Fitting a helical minibinder to an MxaD family protein

A nonpolar patch bordered by acidic side chains poses a double problem for a binder. Covering the patch frees ordered water, but any polar group buried along with it loses its own water and needs a new partner. The site here, on an MxaD family protein from Piscirickettsiaceae, was of this kind, with phenylalanines, prolines and a leucine lying among glutamates and an aspartate.

The target sequence, possibly one domain of the protein, was: MKATVSVELSLPHSLETIWALVGPFETMQTWFPGIIDIRIEGTGIGTIRHLTMSDGAIFSDQLTQQSNHQYSYTIVAGEVPFENYLGTVSVIGDNGSSLLKYHATIDVSEENHEPSVAFLSELYTNAFGNVKGMLAKT

The starting design, a minibinder of 66 residues, was: STRKALLRMFRPLLSMVPDDPEAWEILKEAREELRTSSDSDREAAKIFVAAVYAVRALREERREAQ

Folding the sequences together gives this model.
Amino acid sequence: MKATVSVELSLPHSLETIWALVGPFETMQTWFPGIIDIRIEGTGIGTIRHLTMSDGAIFSDQLTQQSNHQYSYTIVAGEVPFENYLGTVSVIGDNGSSLLKYHATIDVSEENHEPSVAFLSELYTNAFGNVKGMLAKT
Amino acid sequence: STRKALLRMFRPLLSMVPDDPEAWEILKEAREELRTSSDSDREAAKIFVAAVYAVRALREERREAQ
């Protein structure tokens, strides 16, 4: 079955300030908690980021689409109970207030549906909480 | 299998809360319950989901207290 996960966070910062932090595909470790190593292959569309999490989990993500203040990627390697992951990070807003968004679609079994949605939602919520904390100190 | 997938999903979740001992303990206890339990896959999924929601509720409570 197909599932959608969306997490949004309104931040009292300009779009450009937020995007400078979350927008570069190659430097996810600066804002997404728990990444202890990152290795980049390629440039532009098709770039792969190889992530090692602090508890040993390994993921490889491939950039599939990028535009102003949005990018999308797939998971090309990693142990997850879902398939056809398409994740999108985006920011919309103006100079005073902006909406940071993480959106994903997956194909998943009925049995793994709720755990997979809860898992992704918690990852994104925790990451955006970290972004909020980082930006509040600037 | 579902149980194996659930156990593996604890890994990145634990990675994201290294400085939060209450969240870490919730996830660690749920993982151990899953590892040692003979419950059905449906019940294992409920244990996992309950742990994730408990961590979210705890961390949201902290953000609001700031």
């Amino acid at each position: 079955m197909k599932a959608t996960v969306s997490v949004e966070l309104s931040l009292p910062h300009s779009l450009e300030t937020i995007w400078a932090l979350v927008g570069p595909f190659e430097t996810m470790q600066t804002w997404f908690p728990g990444i202890i190593d990152i290795r980049i292959e390629g440039t532009g569309i098709g770039t792969i980021r190889h992530l090692t999490m602090s508890d040993g989990a390994i993921f490889s993500d491939q950039l599939t689409q990028q535009s102003n203040h949005q990018y999308s990627y797939t998971i090309v390697a990693g142990e997850v109970p879902f398939e056809n992951y398409l994740g999108t990070v985006s920011v919309i807003g103006d100079n005073g207030s902006s909406l940071l968004k993480y959106h994903a679609t997956i194909d998943v079994s009925e049995e793994n549906h709720e755990p997979s949605v809860a898992f992704l939602s918690e990852l994104y919520t925790n990451a955006f909480g970290n972004v909020k904390g980082m930006l509040a100190k600037t | 299998s579902t149980r194996k997938a659930l156990l593996r999903m604890f890994r990145p979740l634990l990675s994201m809360v290294p400085d939060d001992p209450e969240a870490w303990e919730i996830l660690k206890e749920a993982r151990e319950e899953l590892r040692t339990s003979s419950d059905s896959d449906r019940e294992a999924a409920k244990i996992f989901v309950a742990a994730v929601y408990a961590v979210r509720a705890l961390r949201e409570e902290r953000r609001e207290a700031q």

The binder met the target mainly through its first and third helices. Each trial altered the running best, initially the starting design. All the structures and outcomes described here came from computational prediction and assessment of the interface, and none was measured.

Trial 1 made the change Arg11→Leu in helix 1, where the arginine lay against target Asp55 and Ala57 and hydrogen-bonded to the backbone of target Gly56. Predicted binding was essentially unchanged, and the change was not kept. Leucine touched only Asp55, suggesting that the arginine's extra contacts were worth little on balance.

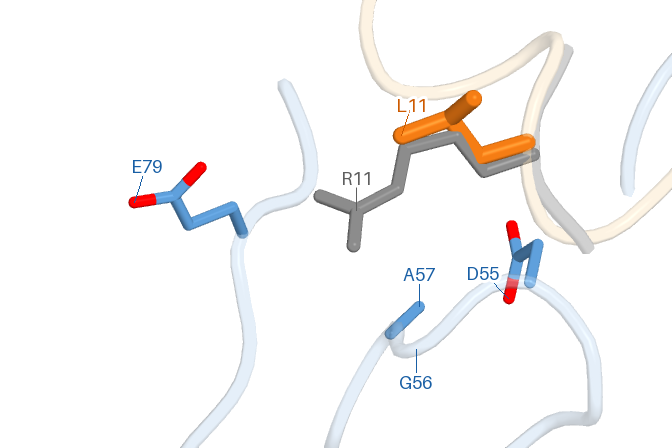
Arg11→Leu beside target Asp55, Gly56 and Ala57, with the old side chain gray, the new one orange and target residues blue. These views use one predicted model apiece and draw its polar contacts as dashes; a bond that most other predictions lack is treated as absent in the text.

Trial 2 tested Thr2→Val at the start of helix 1, where the threonine hydrogen-bonded to target Glu111 and Asn112. Predicted affinity fell. Valine still rested on Glu111 but made neither bond. Since the two side chains are nearly the same shape, the missing hydroxyl was the likely cause.

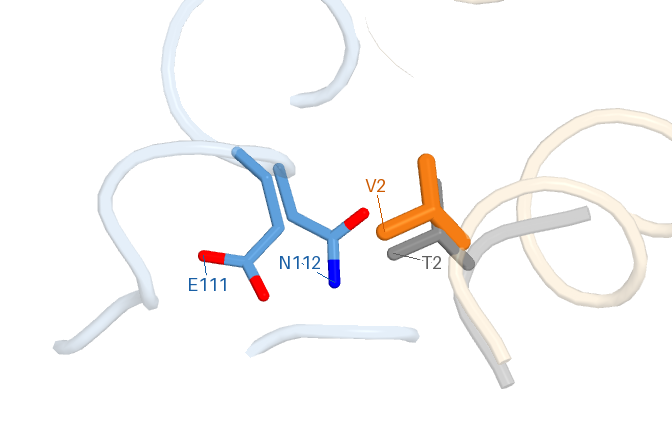
Thr2→Val with target Glu111 and Asn112.

Trial 3 combined Leu6→Phe, Met9→Phe and Arg11→Asn in helix 1 with Ala45→Val in helix 3. Binder Leu6 and Ala45 had touched target Pro115, Met9 had lain among target Pro81, Pro115 and Phe119, and Arg11 had reached target Asp55, Gly56 and Ala57. The set was favored by the calculation and became the running best.

The binder shifted its position. Phe6 spread across target Pro81, Asn112, Pro115 and Ser116, Phe9 met target Pro81 and Phe119, and Asn11 hydrogen-bonded to target Asp55, while Val45 only grazed the surface. Broader coverage by the rings may have helped, though this trial alone could not divide the credit.

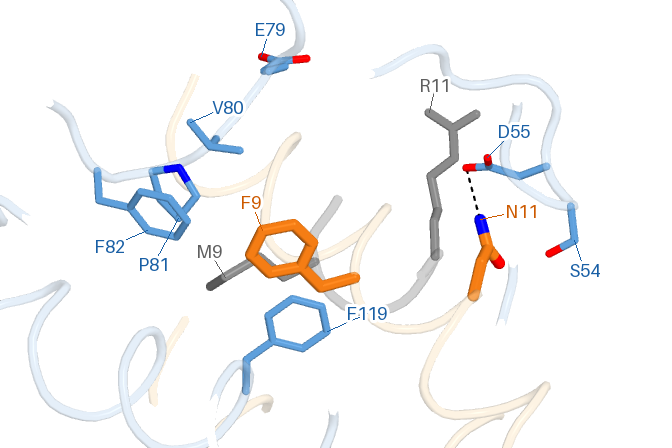
Arg11→Asn and Met9→Phe with target residues including Asp55, Pro81 and Phe119.

Trial 4 made the reversion Phe6→Leu, removing the ring that spanned target Pro81, Asn112, Pro115 and Ser116. The result was a predicted loss, so Phe6 stayed. Leucine reached only Pro115. This isolated one part of the previous set and suggested that the larger side chain helped by bridging a target loop and helix.

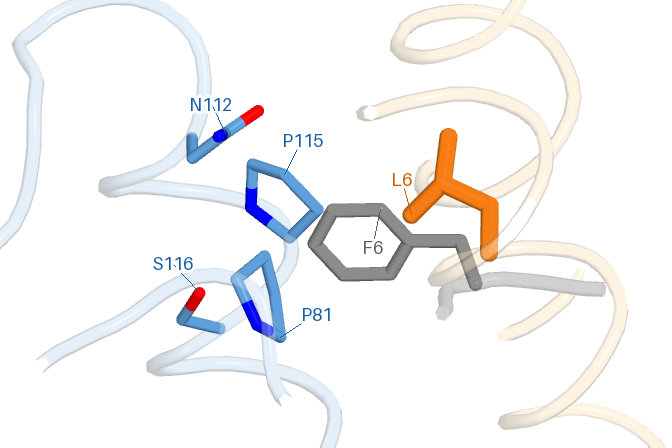
Phe6→Leu with target Pro81, Asn112, Pro115 and Ser116.

Trial 5 introduced Arg42→Lys in helix 3, where the arginine leaned on target Glu111. Predicted affinity stayed about level, and Arg42 was retained. Lysine made the same contact, as might be expected of another long, positively charged side chain.

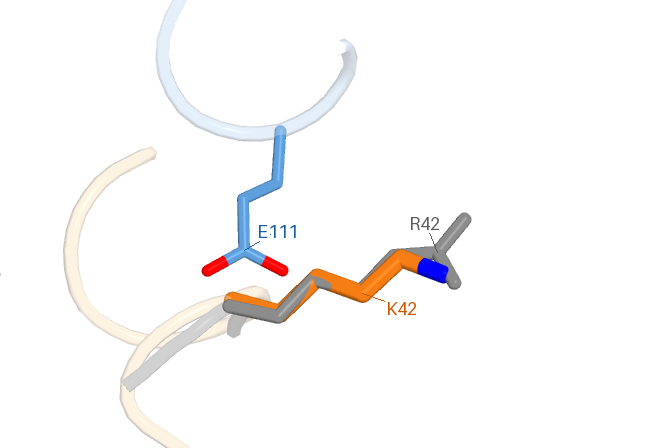
Arg42→Lys beside target Glu111.

Trial 6 tested Phe48→Tyr in helix 3, whose ring sat against target Pro115 and Phe119. Predicted binding was greatly reduced. Tyrosine kept both contacts, although binder Leu13 parted from target Phe119. The contacts hardly explained so large a loss. One possibility is that the added hydroxyl crowded the site or was buried without a partner.

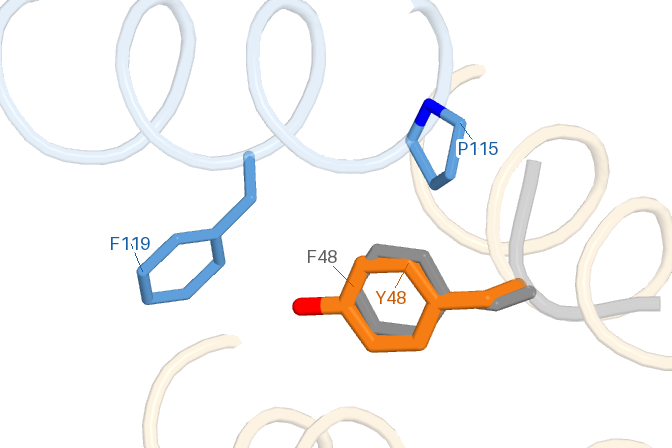
Phe48→Tyr with target Pro115 and Phe119.

Trial 7 brought together Lys4→Ala, Arg8→Tyr, Asn11→Ser and Leu13→Gln in helix 1. The old residues had made, respectively, a salt bridge to target Glu79, a contact with target Ala57, a hydrogen bond to target Asp55 and a contact with target Phe119. The variant was strongly disfavored by the calculation and could not be placed reliably on the target. Losing two positive charges near acidic residues could have hurt, as could putting an amide against a nonpolar ring.

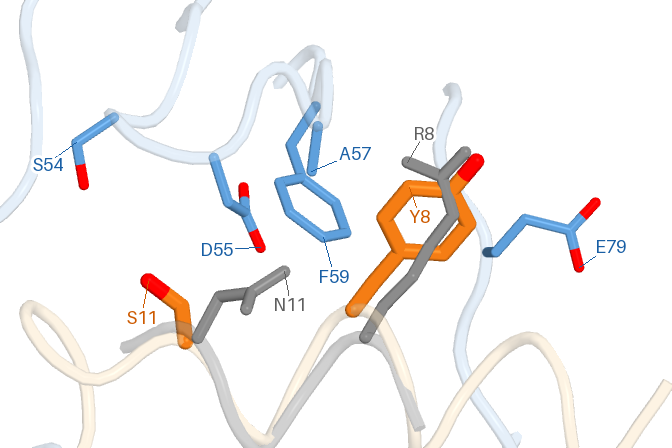
Arg8→Tyr and Asn11→Ser with target Asp55, Ala57, Phe59 and Glu79.

Trial 8 made the change Phe48→Gln, again replacing the ring that met target Pro115 and Phe119. Predicted affinity fell steeply, and no dependable arrangement of the complex emerged. Glutamine and tyrosine both carry a polar group far from the backbone, which this nonpolar spot probably accommodated poorly.

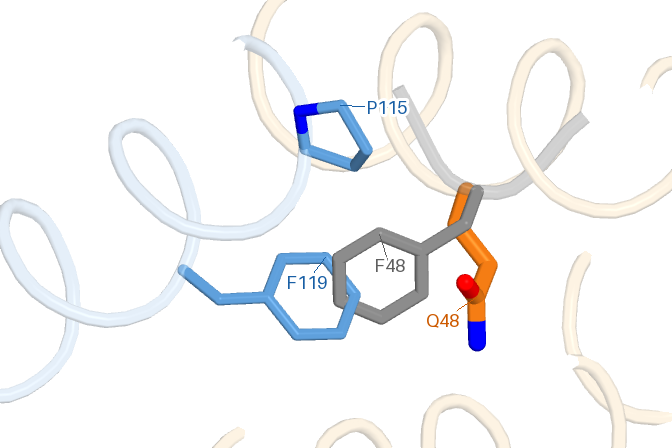
Phe48→Gln with target Pro115 and Phe119.

Trial 9 combined Arg8→Lys, Phe9→Tyr, Met16→Glu and Tyr53→Val. Binder Arg8 had touched target Ala57, Phe9 had met target Pro81 and Phe119, and Tyr53 in helix 3 had hydrogen-bonded to target Glu114. Met16, in the loop after helix 1, had nestled among target Pro33, Glu122, Leu123 and Asn126. A large predicted loss followed, with the binder's placement left uncertain. A carboxylate in partly nonpolar surroundings beside target Glu122 was a plausible cause, but the other changes could not be excluded.

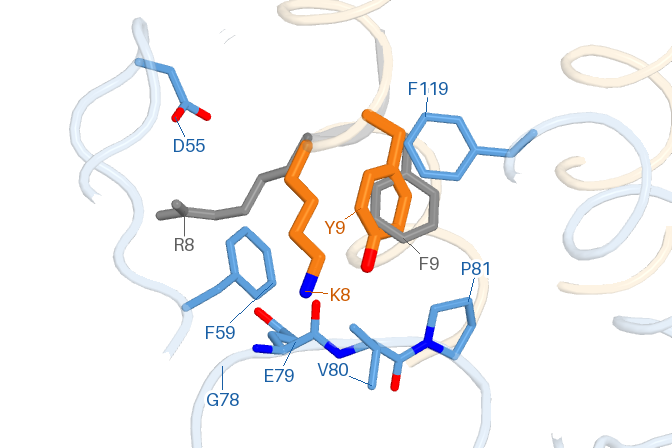
Phe9→Tyr and Arg8→Lys, with the variant laid onto the earlier design's pose, near target Asp55, Glu79, Pro81 and Phe119.

Trial 10 tested Pro12→Ala within helix 1, where the proline touched target Phe119. Predicted binding was improved, making this the running best. Alanine kept that contact, while binder Leu13 gained target Leu123 and binder Met16 gained target Phe32 and Ala127. Proline lacks the backbone NH used in helical hydrogen bonding, so replacing it may have let this end of the helix settle closer. The predicted gain came despite losses at the other end, where Thr2 gave up its bond to target Asn112 and Phe6 left target Pro81 and Ser116.

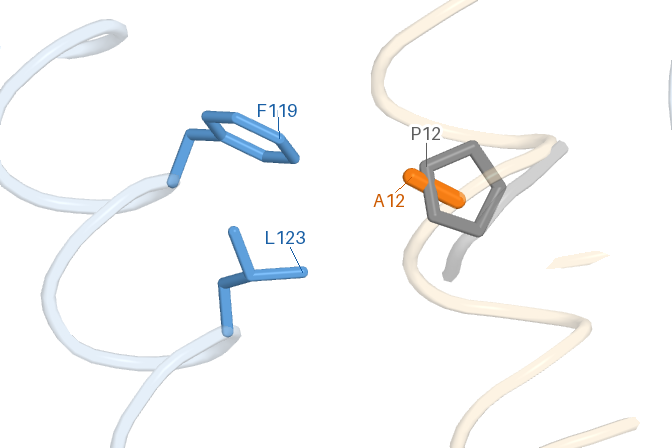
Pro12→Ala with target Phe119 and Leu123.

Trial 11 joined Thr2→Tyr, Phe6→Leu and Leu13→Tyr. By then Thr2 only brushed target Asn112, Phe6 rested on target Pro115, and Leu13 fitted among target Phe119, Glu122 and Leu123. The variant was predicted to bind far more weakly, and its position on the target was unresolved. Leucine at position 6 had already been disfavored alone, and tyrosine may have been too bulky at position 13.

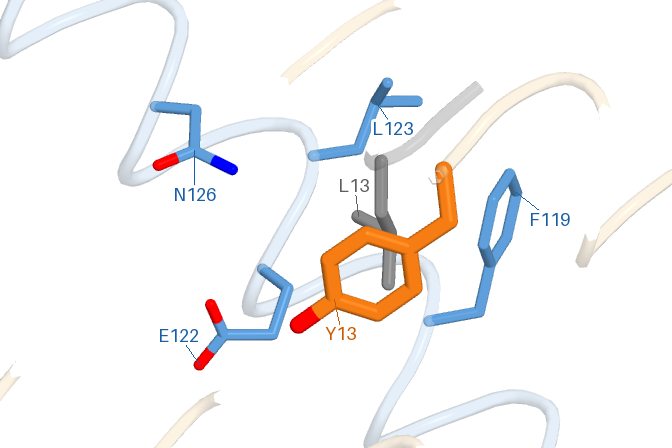
Leu13→Tyr with target Phe119, Glu122, Leu123 and Asn126.

Trial 12 made the changes Arg8→Ile, Leu13→Lys and Arg59→Gln. Binder Arg8 had touched target Ala57, and Leu13 had contacted target Phe119, Glu122 and Leu123. Arg59 in helix 3 had formed a salt bridge with target Glu122 and a hydrogen bond with target Asn126. Predicted affinity fell sharply, and the modelled complex was unreliable. Burying a lysine and giving up a salt bridge were both possible costs. Every set that replaced Leu13 fared badly, though none tested it alone.

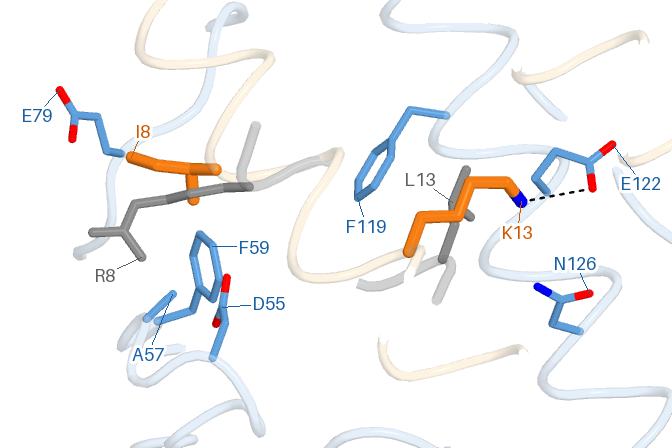
Leu13→Lys and Arg8→Ile with target residues including Ala57, Phe119 and Glu122.

Trial 13 combined Phe9→Leu, Phe48→Thr and Tyr53→Arg. Both rings had touched target Phe119, with Phe9 also on target Pro81 and Phe48 on target Pro115, while Tyr53 had hydrogen-bonded to target Glu114. Predicted affinity rose, and all three changes entered the running best.

Leu9 and Thr48 kept their predecessors' partners, and Arg53 formed a salt bridge with target Glu114. Binder Ala5 gained target Val80, and Phe6 regained target Pro81 and Asn112. Smaller side chains may have allowed closer seating, with the new charge pair adding to it, but no change was isolated. Unlike tyrosine or glutamine, threonine can offer a methyl group while its hydroxyl bonds to its own helix backbone, which might explain its acceptance at position 48.

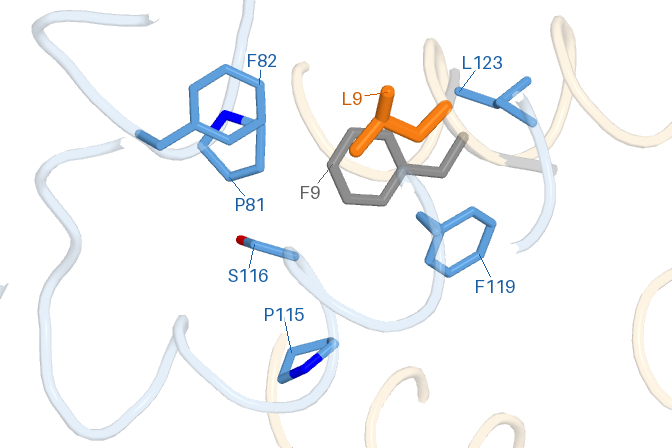
Phe9→Leu with target residues including Pro81, Pro115 and Phe119.

Trial 14 tested Val52→Ala in helix 3, where the valine covered target Pro115, Ala118 and Phe119. The change was strongly disfavored by the calculation. Alanine scarcely reached Ala118, and binder Arg56 lost a salt bridge to target Glu114, among other losses. Removing two methyl groups probably left a gap against the target helix.

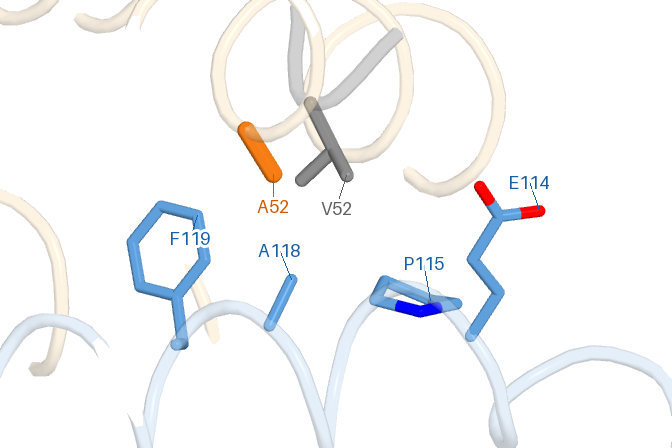
Val52→Ala with target Glu114, Pro115, Ala118 and Phe119.

Trial 15 introduced Ala5→Asn in helix 1, where the methyl group lay against target Val80 and Pro81. Predicted binding was much reduced, and no trustworthy bound structure was obtained. This close approach to the target loop probably offered neither room nor a hydrogen-bonding partner for an amide.

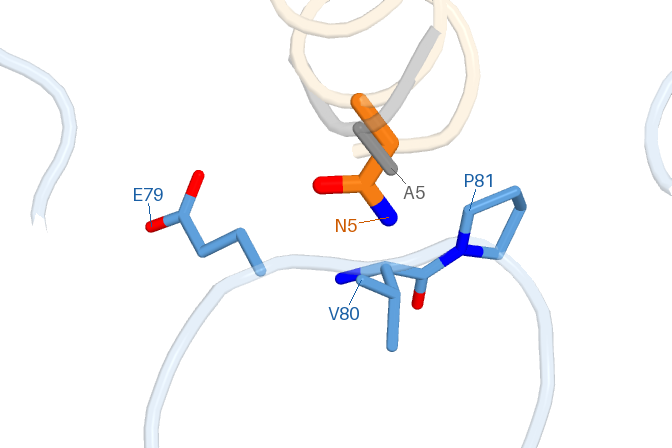
Ala5→Asn with target Glu79, Val80 and Pro81.

Trial 16 made the change Val45→Ser in helix 3, where the valine rested against target Glu111. The outcome was a large predicted loss. Serine hydrogen-bonded to the Glu111 backbone and touched target Pro115, but binder Val52 lost Pro115, Arg8 lost target Phe59, and Trp24 lost target Asn126. The new bond and a few contacts gained elsewhere apparently did not repay the disturbed packing.

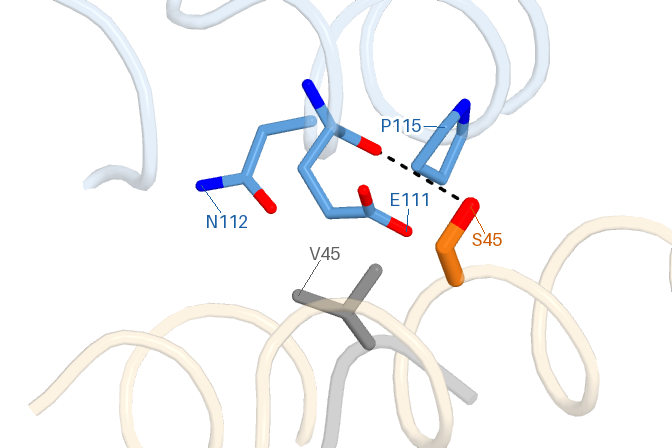
Val45→Ser with target Glu111, Asn112 and Pro115.

Trial 17 combined Phe6→Leu, Leu9→Phe, Asn11→Arg and Glu32→Asp. Binder Phe6 had spanned target Pro81, Asn112 and Pro115, Leu9 had met target Pro81 and Phe119, and Asn11 had hydrogen-bonded to target Asp55. Glu32 in binder helix 2 had no consistent contact. The variant was predicted to bind much more weakly. Leu6 only skimmed Pro115, Phe9 touched just Phe119, Arg11 met Asp55 without the hydrogen bond, and Asp32 still had no regular partner. The loss of target Pro81 by both positions 6 and 9 was a plausible contributor.

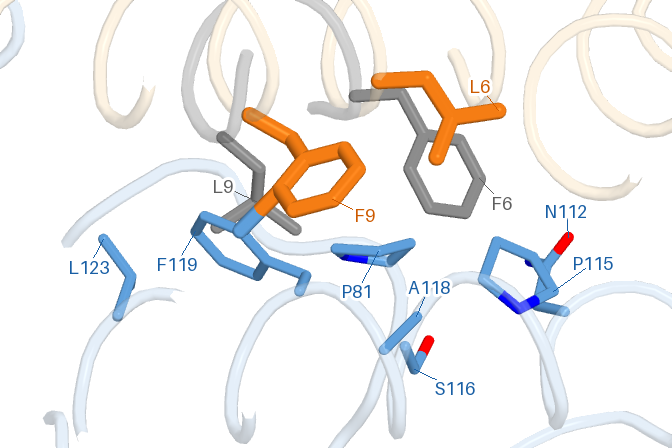
Leu9→Phe and Phe6→Leu with target residues including Pro81, Asn112, Pro115 and Phe119.

The best design overall was the one from trial 13, predicted to bind far more tightly than the start. It differed by Leu6→Phe, Met9→Leu, Arg11→Asn, Pro12→Ala, Ala45→Val, Phe48→Thr and Tyr53→Arg, and its interface was modelled with confidence.

Its sequence was: STRKAFLRLFNALLSMVPDDPEAWEILKEAREELRTSSDSDREAVKITVAAVRAVRALREERREAQ

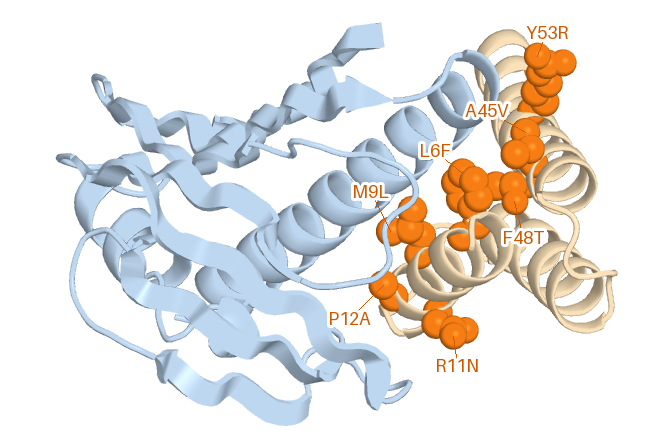
The whole final complex, with the target pale blue, the binder pale orange and side chains that differ from the start as orange spheres.

Taken together, the predictions favored a closely fitted, mostly nonpolar cover over target Pro81, Pro115 and Phe119. Single changes supported a small residue at binder position 5, phenylalanine over leucine at 6, alanine over proline at 12, and valine at 45 and 52. Leucine at 9 and threonine at 48 were favored as part of a set. Binder Leu13 and Met16 extended the cover toward target Leu123, Phe32 and Pro33, though neither was tested alone.

At the acidic border, the favored design placed Arg8 against target Asp55 and Glu79, Asn11 against target Asp55, Arg53 and Arg56 against target Glu114, and Arg59 against target Glu122, with the separate worth of these pairs unknown. The predictions disfavored long side chains with polar tips at binder position 48, an amide at 5, shrinking the valines at 45 and 52, and sets that put polar or charged groups at 13 or 16. They favored side chains sized to the space over the nonpolar patch, with positive charges kept around its edge.